User: The target is the DNA-binding transcriptional activator CusR, from Pseudomonadota.

Target sequence: MTRGATRITLTSKEFTLLEFFLRHQGEVLPRSLIASQVWDMNFDSDTNAIDVAVKRLRAKIDNDFEPKLIQTVRGVGYMLEVPDGR

Starting nanobody, numbered sequentially: EVQLVESGGGLVQPGGSLRLSCVGSGRMIFVIRMGWYRQAPGQEPEFLARISRRGRTTYADSVKGRFTISRDLAKSTVYLQMDYLKPEDTAVYYCNAGEILDRDDAWGQGTQVTVSS

Predicted starting complex, target first:
């Protein structure tokens, strides 16, 4: 039985983003790749939406937890890895 | 959500071996760790072994060297190989899984292991 805040609820986009990260755990994913695979955007589209979505995802699954899952790779994109202590 | 089903328990003589299986179904992509616990009547549950998403294993000191956790990712299955079994290993054995989107772990129904002459 699920009670209150035990299960984390994601929007459809956040769910798709997390699933994509998990399928590519440990890989550095460029913003353009995330845009095309999660948002079905052409490369060279506005990628600010990706940064916003990652921020929202972090707020739900990462900011209050250690060790962190999602790493920013400055100038490139993002990587997710599930550490052993999580 | 994830459902877990254990199998492979039974009656075995001291010094014998058993291999437990735990088959997962549902949203397995969100599972971040799987493990085994046991509980004998009147005892608190005891952690035995855990395997992380990256495949790193951790064992309780009480079973290190005798028990081996492994997995088959294609079958969504985690195994516990138990060797050199002793009467004190008699318990109900439970598989569990941690999910990234749920603070509570998922648990199987348990499988009985009895080590007796």
């Amino acid at each position: 039985m699920t009670r209150g805040a035990t299960r984390i609820t994601l929007t459809s986009k956040e769910f798709t983003l997390l699933e994509f990260f998990l399928r590519h755990q440990g890989e550095v994913l460029p913003r353009s790749l995330i845009a095309s695979q999660v948002w079905d955007m052409n490369f060279d589209s506005d990628t600010n939406a990706i940064d916003v979505a990652v921020k929202r995802l972090r707020a739900k699954i990462d900011n209050d937890f250690e060790p962190k899952l999602i790493q920013t790779v400055r100038g490139v994109g993002y990587m997710l890895e599930v550490p052993d202590g999580r | 959500e994830v459902q877990l089903v254990e199998s492979g328990g039974g009656l075995v003589q001291p010094g014998g071996s058993l291999r437990l299986s735990c088959v997962g179904s549902g949203r397995m992509i969100f599972v971040i760790r799987m493990g085994w616990y046991r509980q004998a009547p009147g005892q608190e549950p005891e952690f035995l072994a855990r395997i992380s998403r990256r495949g790193r294993t951790t064992y309780a000191d009480s079973v290190k060297g005798r028990f081996t956790i492994s997995r088959d990712l294609a079958k969504s299955t985690v195994y516990l190989q138990m060797d050199y079994l002793k009467p004190e290993d008699t318990a109900v054995y439970y598989c569990n899984a941690g999910e990234i989107l749920d603070r509570d772990d998922a648990w199987g129904q348990g499988t009985q292991v009895t080590v007796s002459s």

Reply: All structures here are computed, and so is every verdict on whether binding rises, falls or holds; nothing is measured.

User: The first step is R33N/R56S/I100Q. In the binder, CDR1's Arg33 hydrogen-bonds to the backbone of target Arg86, CDR2's Arg56 forms a salt bridge with target Asp84, and CDR3's Ile100 rests against target Leu18 and Leu69. Might this variant be expected to bind more poorly?

Reply: Yes, much poorer binding is expected, and no reliable complex emerges. Removing arginines that make polar contacts and putting an amide against leucines could each be costly.

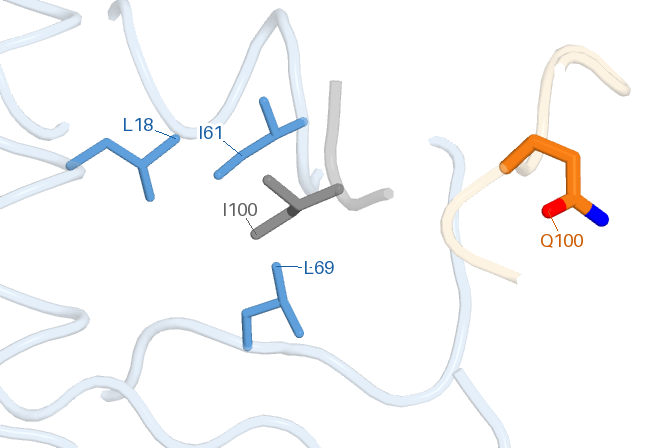
I100Q overlaid on the earlier pose near target Leu18, Ile61 and Leu69, with the old side chain gray, the new one orange and target residues blue. These views use one predicted model apiece and draw its polar contacts as dashes; the description keeps to bonds found in a majority of the models.

User: Next is I32M/R53T/L101R. Ile32 touches target Val82 and Arg86, and Arg53 lies along target Leu22, Gln25 and Val82. Leu101 nestles among target Ile8, Leu10 and Leu18, with a backbone hydrogen bond to Ile8. With these edits, would binding get stronger?

Reply: No, it is predicted to weaken sharply, leaving the binder's placement uncertain. A charge in Leu101's nonpolar site is a plausible cause, though the other edits may contribute.

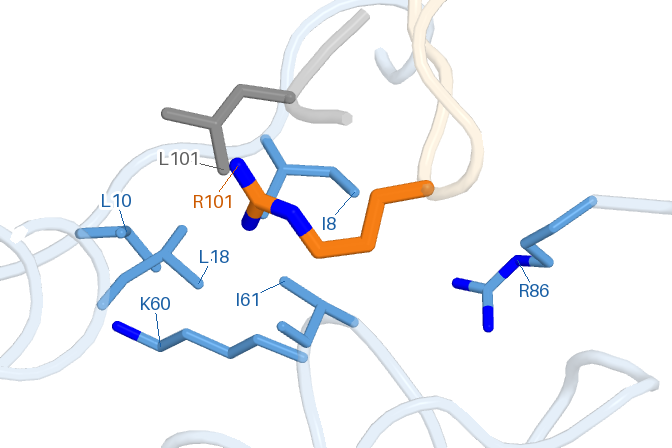
L101R overlaid on the earlier pose near target Ile8, Leu10 and Leu18.

User: I32E/R33K/D102T changes those Ile32 and Arg33 contacts, plus Asp102, which forms a salt bridge with target Arg7. Would it make the binder better?

Reply: Probably not; it looks far worse, with no dependable binding geometry. Threonine cannot keep the salt bridge, and glutamate may suit target Val82 poorly. The starting design remains the running best.

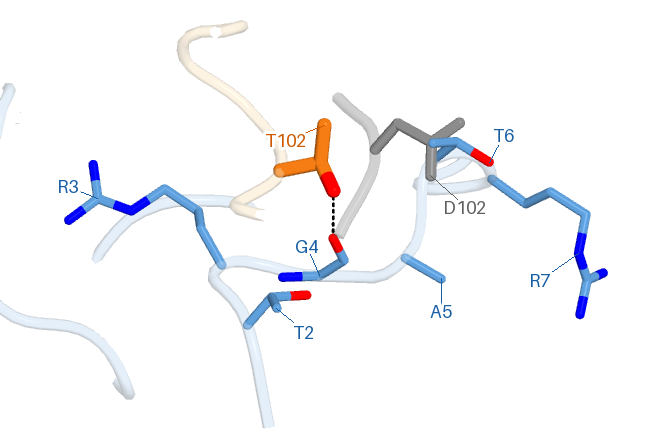
D102T beside target Thr6 and Arg7.

User: In V31I/E99H/R103Y, Val31 has no lasting target contact, Glu99 pairs with target Arg7, and Arg103 touches target Thr6 and Phe65. Is this variant a poorer binder than the running best?

Reply: No, it is predicted to bind better, and all three edits carry forward. Tyr103 keeps those neighbors, reaches target Ile8 and makes a backbone hydrogen bond with Thr6, while Leu101 gains target Phe15. Neither Ile31 nor His99 makes a steady contact here. An aromatic ring may suit this partly nonpolar edge better than arginine, but its effect is not isolated.

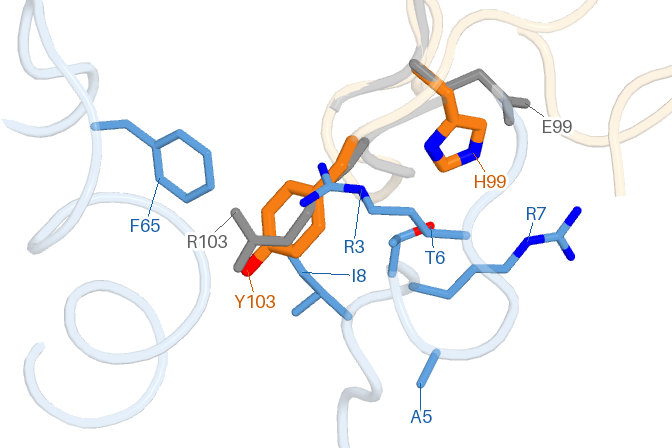
R103Y and E99H near target Thr6, Arg7, Ile8 and Phe65.

User: L101P/D102A replaces the leucine in the hydrophobic patch and the aspartate paired with target Arg7. Would it be preferred over the running best?

Reply: No, the running best is predicted to bind far better, and the variant cannot be placed reliably. Proline lacks a backbone NH, which may disrupt pairing with target Ile8, and alanine cannot form a salt bridge.

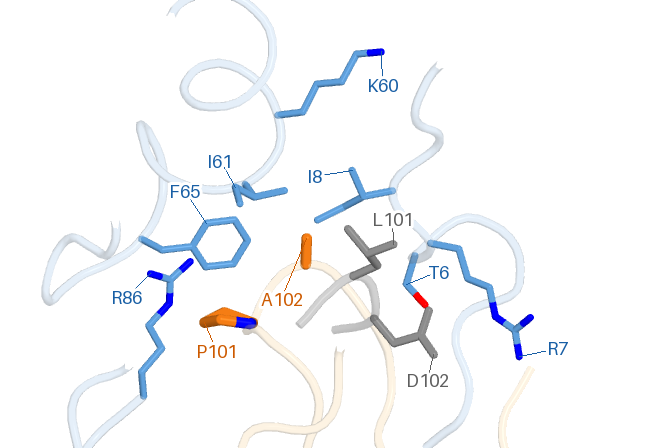
L101P and D102A overlaid on the earlier pose near target Arg7 and Ile8.

User: Consider I29Y/Y103T. Ile29 now leans on target Leu22 and Arg23, and Tyr103 covers target Thr6, Ile8 and Phe65. Is binding impaired?

Reply: Yes, severely in the prediction, which settles on no clear arrangement. Threonine may be too small to replace the ring at 103, while tyrosine may be awkwardly large at 29.

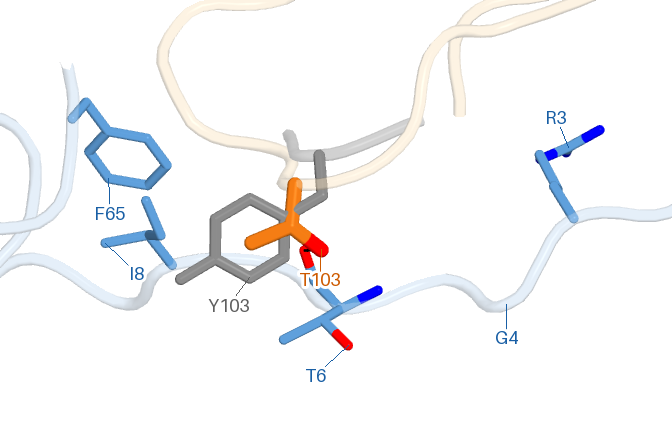
Y103T near target Thr6, Ile8 and Phe65.

User: In R53L/D104P, Arg53 touches target Leu22, Gln25 and Val82 and hydrogen-bonds to Leu22's backbone. Asp104 only grazes target Arg3 and Thr6. Might this variant be expected to bind more poorly?

Reply: Yes, poorer binding is expected. Leu53 keeps Gln25 and Val82 but loses Leu22, and Pro104 just brushes target Gly4. Leu101 loses its bond to target Ile8 and its contact with Phe15, and binder Glu1 loses a salt bridge to Arg7. Leucine's side chain cannot donate a hydrogen bond, and proline may distort CDR3.

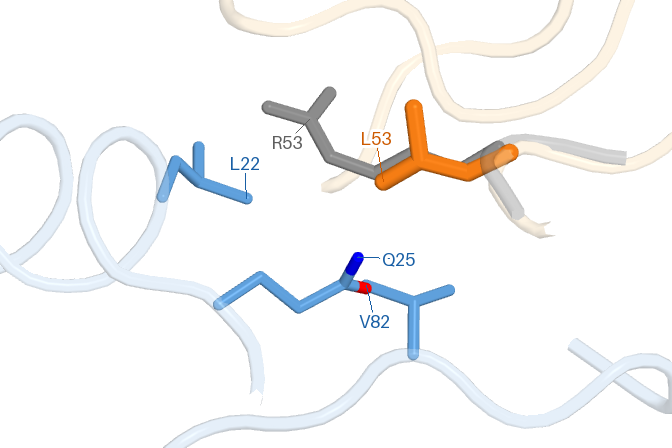
R53L beside target Leu22, Gln25 and Val82.

User: I29Y/D104E again changes Ile29, beside target Leu22 and Arg23, and the lightly engaged Asp104. Would binding get stronger?

Reply: No, it is predicted to weaken. Tyr29 hydrogen-bonds to target Glu19 and Glu104 meets target Arg3, but Ile29's contacts vanish, and binder Ser52 lets go of target Asp84. Binder Arg27 also leaves target Phe15 and sits near the like-charged Arg7. The new contacts apparently do not repay these shifts.

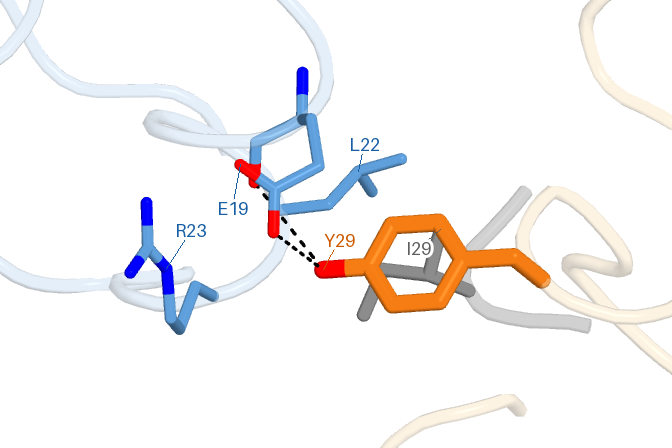
I29Y near target Glu19, Leu22 and Arg23.

User: In S52R/G98R, CDR2's Ser52 hydrogen-bonds to target Asp84, and CDR3's Gly98 has no regular target contact. Would this make the binder better?

Reply: Probably, yes; predicted binding improves, and both edits join the running best. Arg52 lies against Asp84 and hydrogen-bonds to the backbones of target Asp84 and Arg86. Tyr103 gains target Arg7, while Arg53 loses target Gln25. A long, positive donor plausibly suits this acidic spot. Arg98 makes no steady contact, though it could help indirectly.

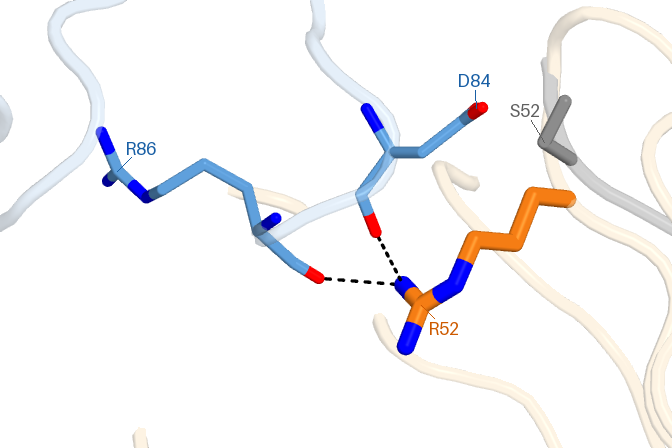
S52R beside target Asp84 and Arg86.

User: M28F/G55N changes a CDR1 residue and a CDR2 residue, neither steadily touching the target. Is this variant a poorer binder than the running best?

Reply: No, it is predicted to be better, and both edits are kept. Neither new residue engages the target, so direct contacts do not explain the gain. Arg53 and Arg54 gain hydrogen bonds to the backbones of target Leu22 and Gln25 respectively, while Arg54 and Arg56 sit less snugly against target Glu81 and Asp84. The loops may be settling differently.

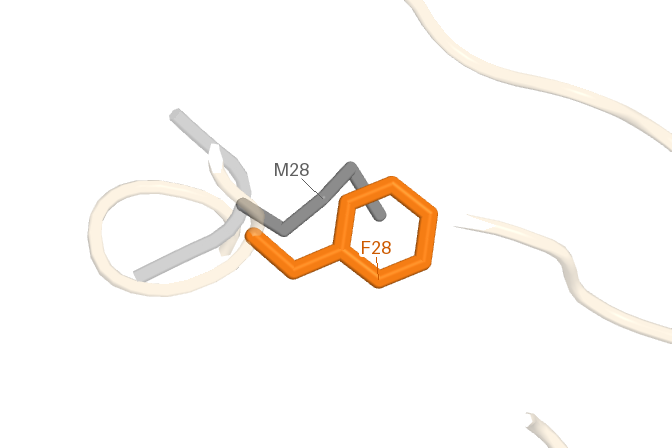
M28F, with no target residue close enough to be drawn.

User: For L101I/Y103L, Leu101 now touches target Arg7, Ile8, Leu10, Phe15 and Leu18, and Tyr103 runs along target Ala5 to Ile8. Both make backbone hydrogen bonds. Would this variant be preferred?

Reply: No, the running best is strongly favored, and the variant's modelled position is unreliable. Both replacements are hydrophobic, so shape probably matters too: isoleucine branches closer to the backbone, and leucine lacks tyrosine's flat ring.

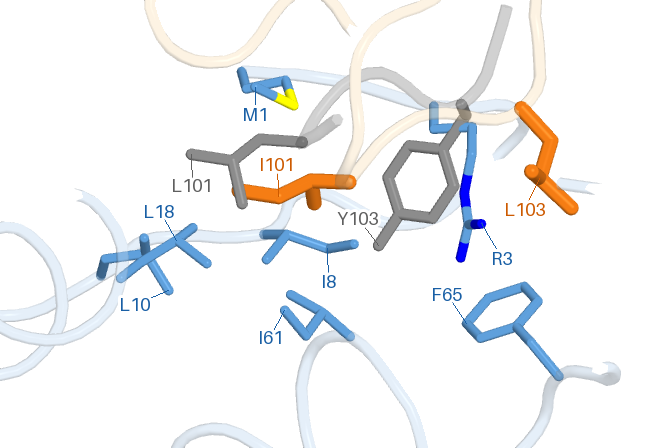
L101I and Y103L near target Ile8, Leu10, Leu18 and Phe65.

User: F30M/L101H changes Leu101 together with CDR1's Phe30, which lies on target helix residues Phe15, Leu18, Glu19 and Leu22. Is binding impaired?

Reply: Yes, predicted binding is greatly impaired, with no trustworthy complex. Flexible methionine may cover the helix less well, and histidine is probably too polar for Leu101's site.

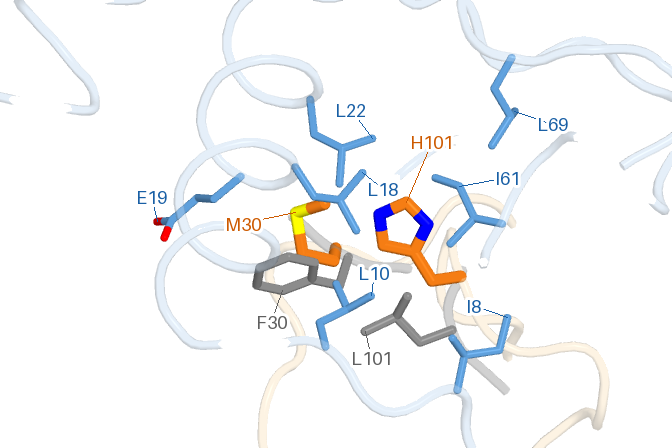
L101H and F30M overlaid on the earlier pose near target Ile8, Leu10, Leu18 and Leu22.

User: R27K/F30W/L101D changes the same pair plus Arg27, which now forms a salt bridge with target Glu19 near target Arg23. Might it be expected to bind more poorly?

Reply: Yes, far more poorly, and the docking is again unresolved. Lysine keeps the charge, but tryptophan may crowd the helix, and burying aspartate among nonpolar residues is likely costly.

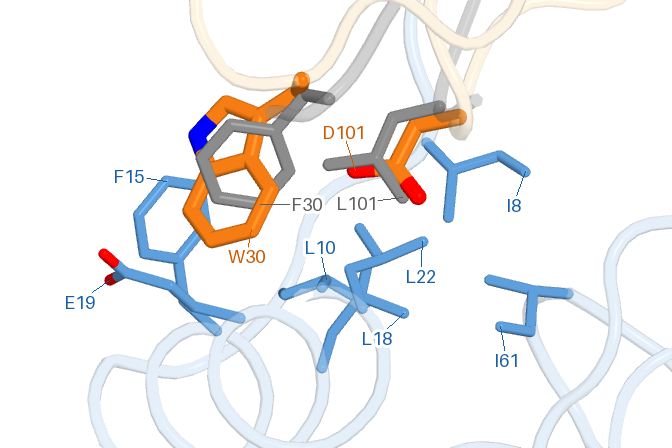
F30W and L101D overlaid on the earlier pose near target Ile8, Phe15, Leu18 and Leu22.

User: In R52E/R54Y, Arg52 now has both a salt bridge and a hydrogen bond with target Asp84. Arg54 pairs with target Glu81 and bonds to target Gln25's backbone. Would binding get stronger?

Reply: No, it is predicted to weaken greatly. Tyr54 hydrogen-bonds to Gln25 but gives up the Glu81 salt bridge, and Glu52 puts a negative charge beside Asp84. Arg53 and Leu101 also loosen from target Leu22 and Arg7. Repulsion and lost charge pairing probably outweigh tyrosine's contacts.

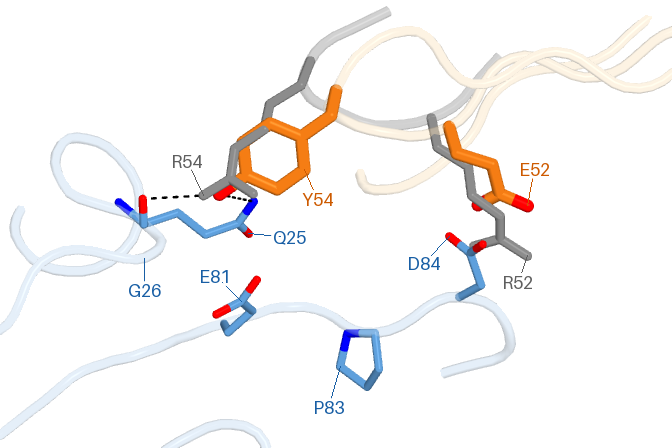
R54Y and R52E near target Gln25, Glu81 and Asp84.

User: R52E/H99E/Y103R changes Arg52, at target Asp84, and restores two starting residues. His99 now touches target Arg7, and Tyr103 lines target Ala5 to Ile8. Would it make the binder better?

Reply: Probably not; it looks far worse. Glu99 regains its salt bridge with Arg7, but Arg103 only skims Ala5 and Thr6, without the backbone bond. Arg27 loses target Glu19, and Glu52 again faces Asp84. Both Glu52 variants fare badly, which fits charge repulsion without isolating it.

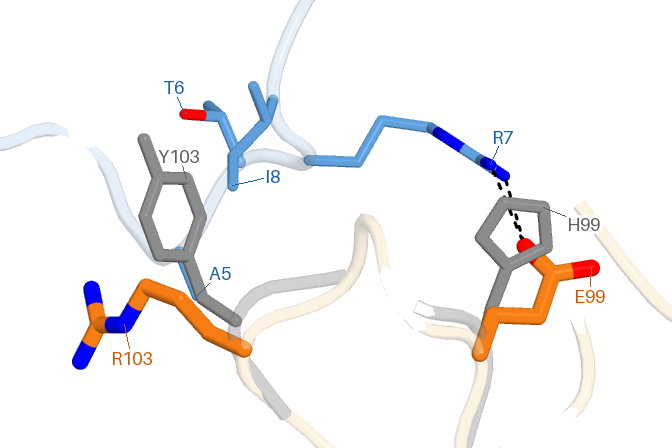
Y103R and H99E near target Ala5, Thr6, Arg7 and Ile8.

User: F30V/R33Q/H99W replaces Phe30 on the target helix, Arg33 at target Arg86's backbone, and His99 beside target Arg7. Is it a poorer binder than the running best?

Reply: Yes, it is predicted to be much poorer, with no convincing bound arrangement. Valine may leave the helix uncovered, glutamine may fall short of Arg86, and tryptophan may add unwelcome bulk.

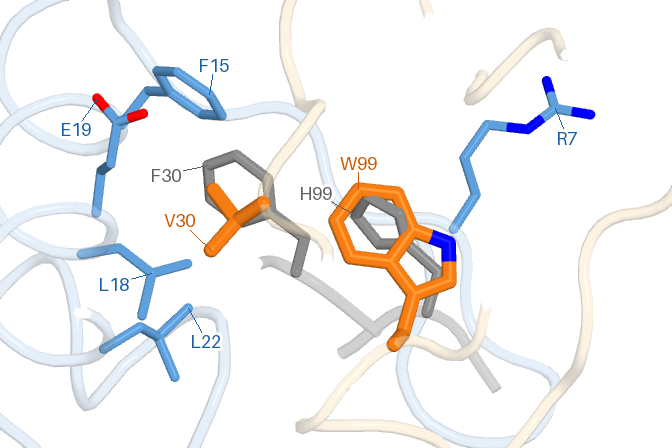
F30V and H99W near target Arg7, Phe15, Leu18 and Leu22.

User: Which design is best overall, and what does this target want from a binder?

Reply: The best carries M28F/V31I/S52R/G55N/G98R/E99H/R103Y and is predicted to bind far better than the start, with a confidently modelled interface.

Final sequence: EVQLVESGGGLVQPGGSLRLSCVGSGRFIFIIRMGWYRQAPGQEPEFLARIRRRNRTTYADSVKGRFTISRDLAKSTVYLQMDYLKPEDTAVYYCNARHILDYDDAWGQGTQVTVSS

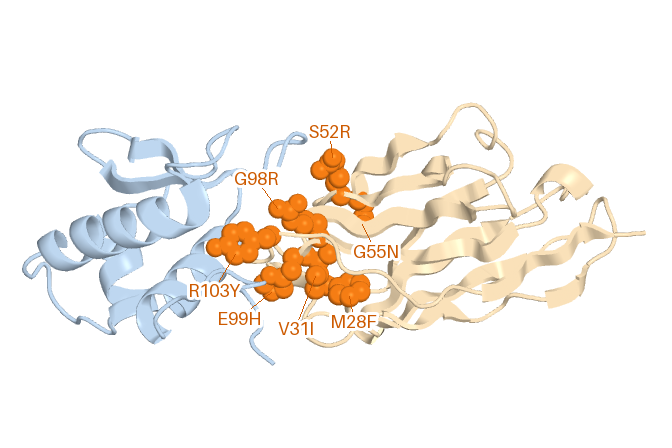
The final complex, with the target pale blue, the binder pale orange and side chains that differ from the start as orange spheres.

The predictions favor a hydrophobic center, with binder Ile29, Phe30, Ile100 and Leu101 covering the target patch around Ile8, Leu10, Phe15, Leu18 and Leu22. Beside it, they favor Leu101 and an aromatic Tyr103 pairing their backbones with target Ile8 and Thr6, and an acidic Asp102 meeting target Arg7.

On the other flank, they favor arginines at binder positions 52, 54 and 56 for target Asp84 and Glu81. Arg33 and Arg53 bond to the target's backbone, and Ile32 rests against its Val82.

They disfavor variants that replace Phe30 or Leu101, even conservatively, as well as those with glutamate at 52, tyrosine at 29, proline at 101 or 104, or no ring at 103. Every step combines edits, so these preferences for single positions remain inferences.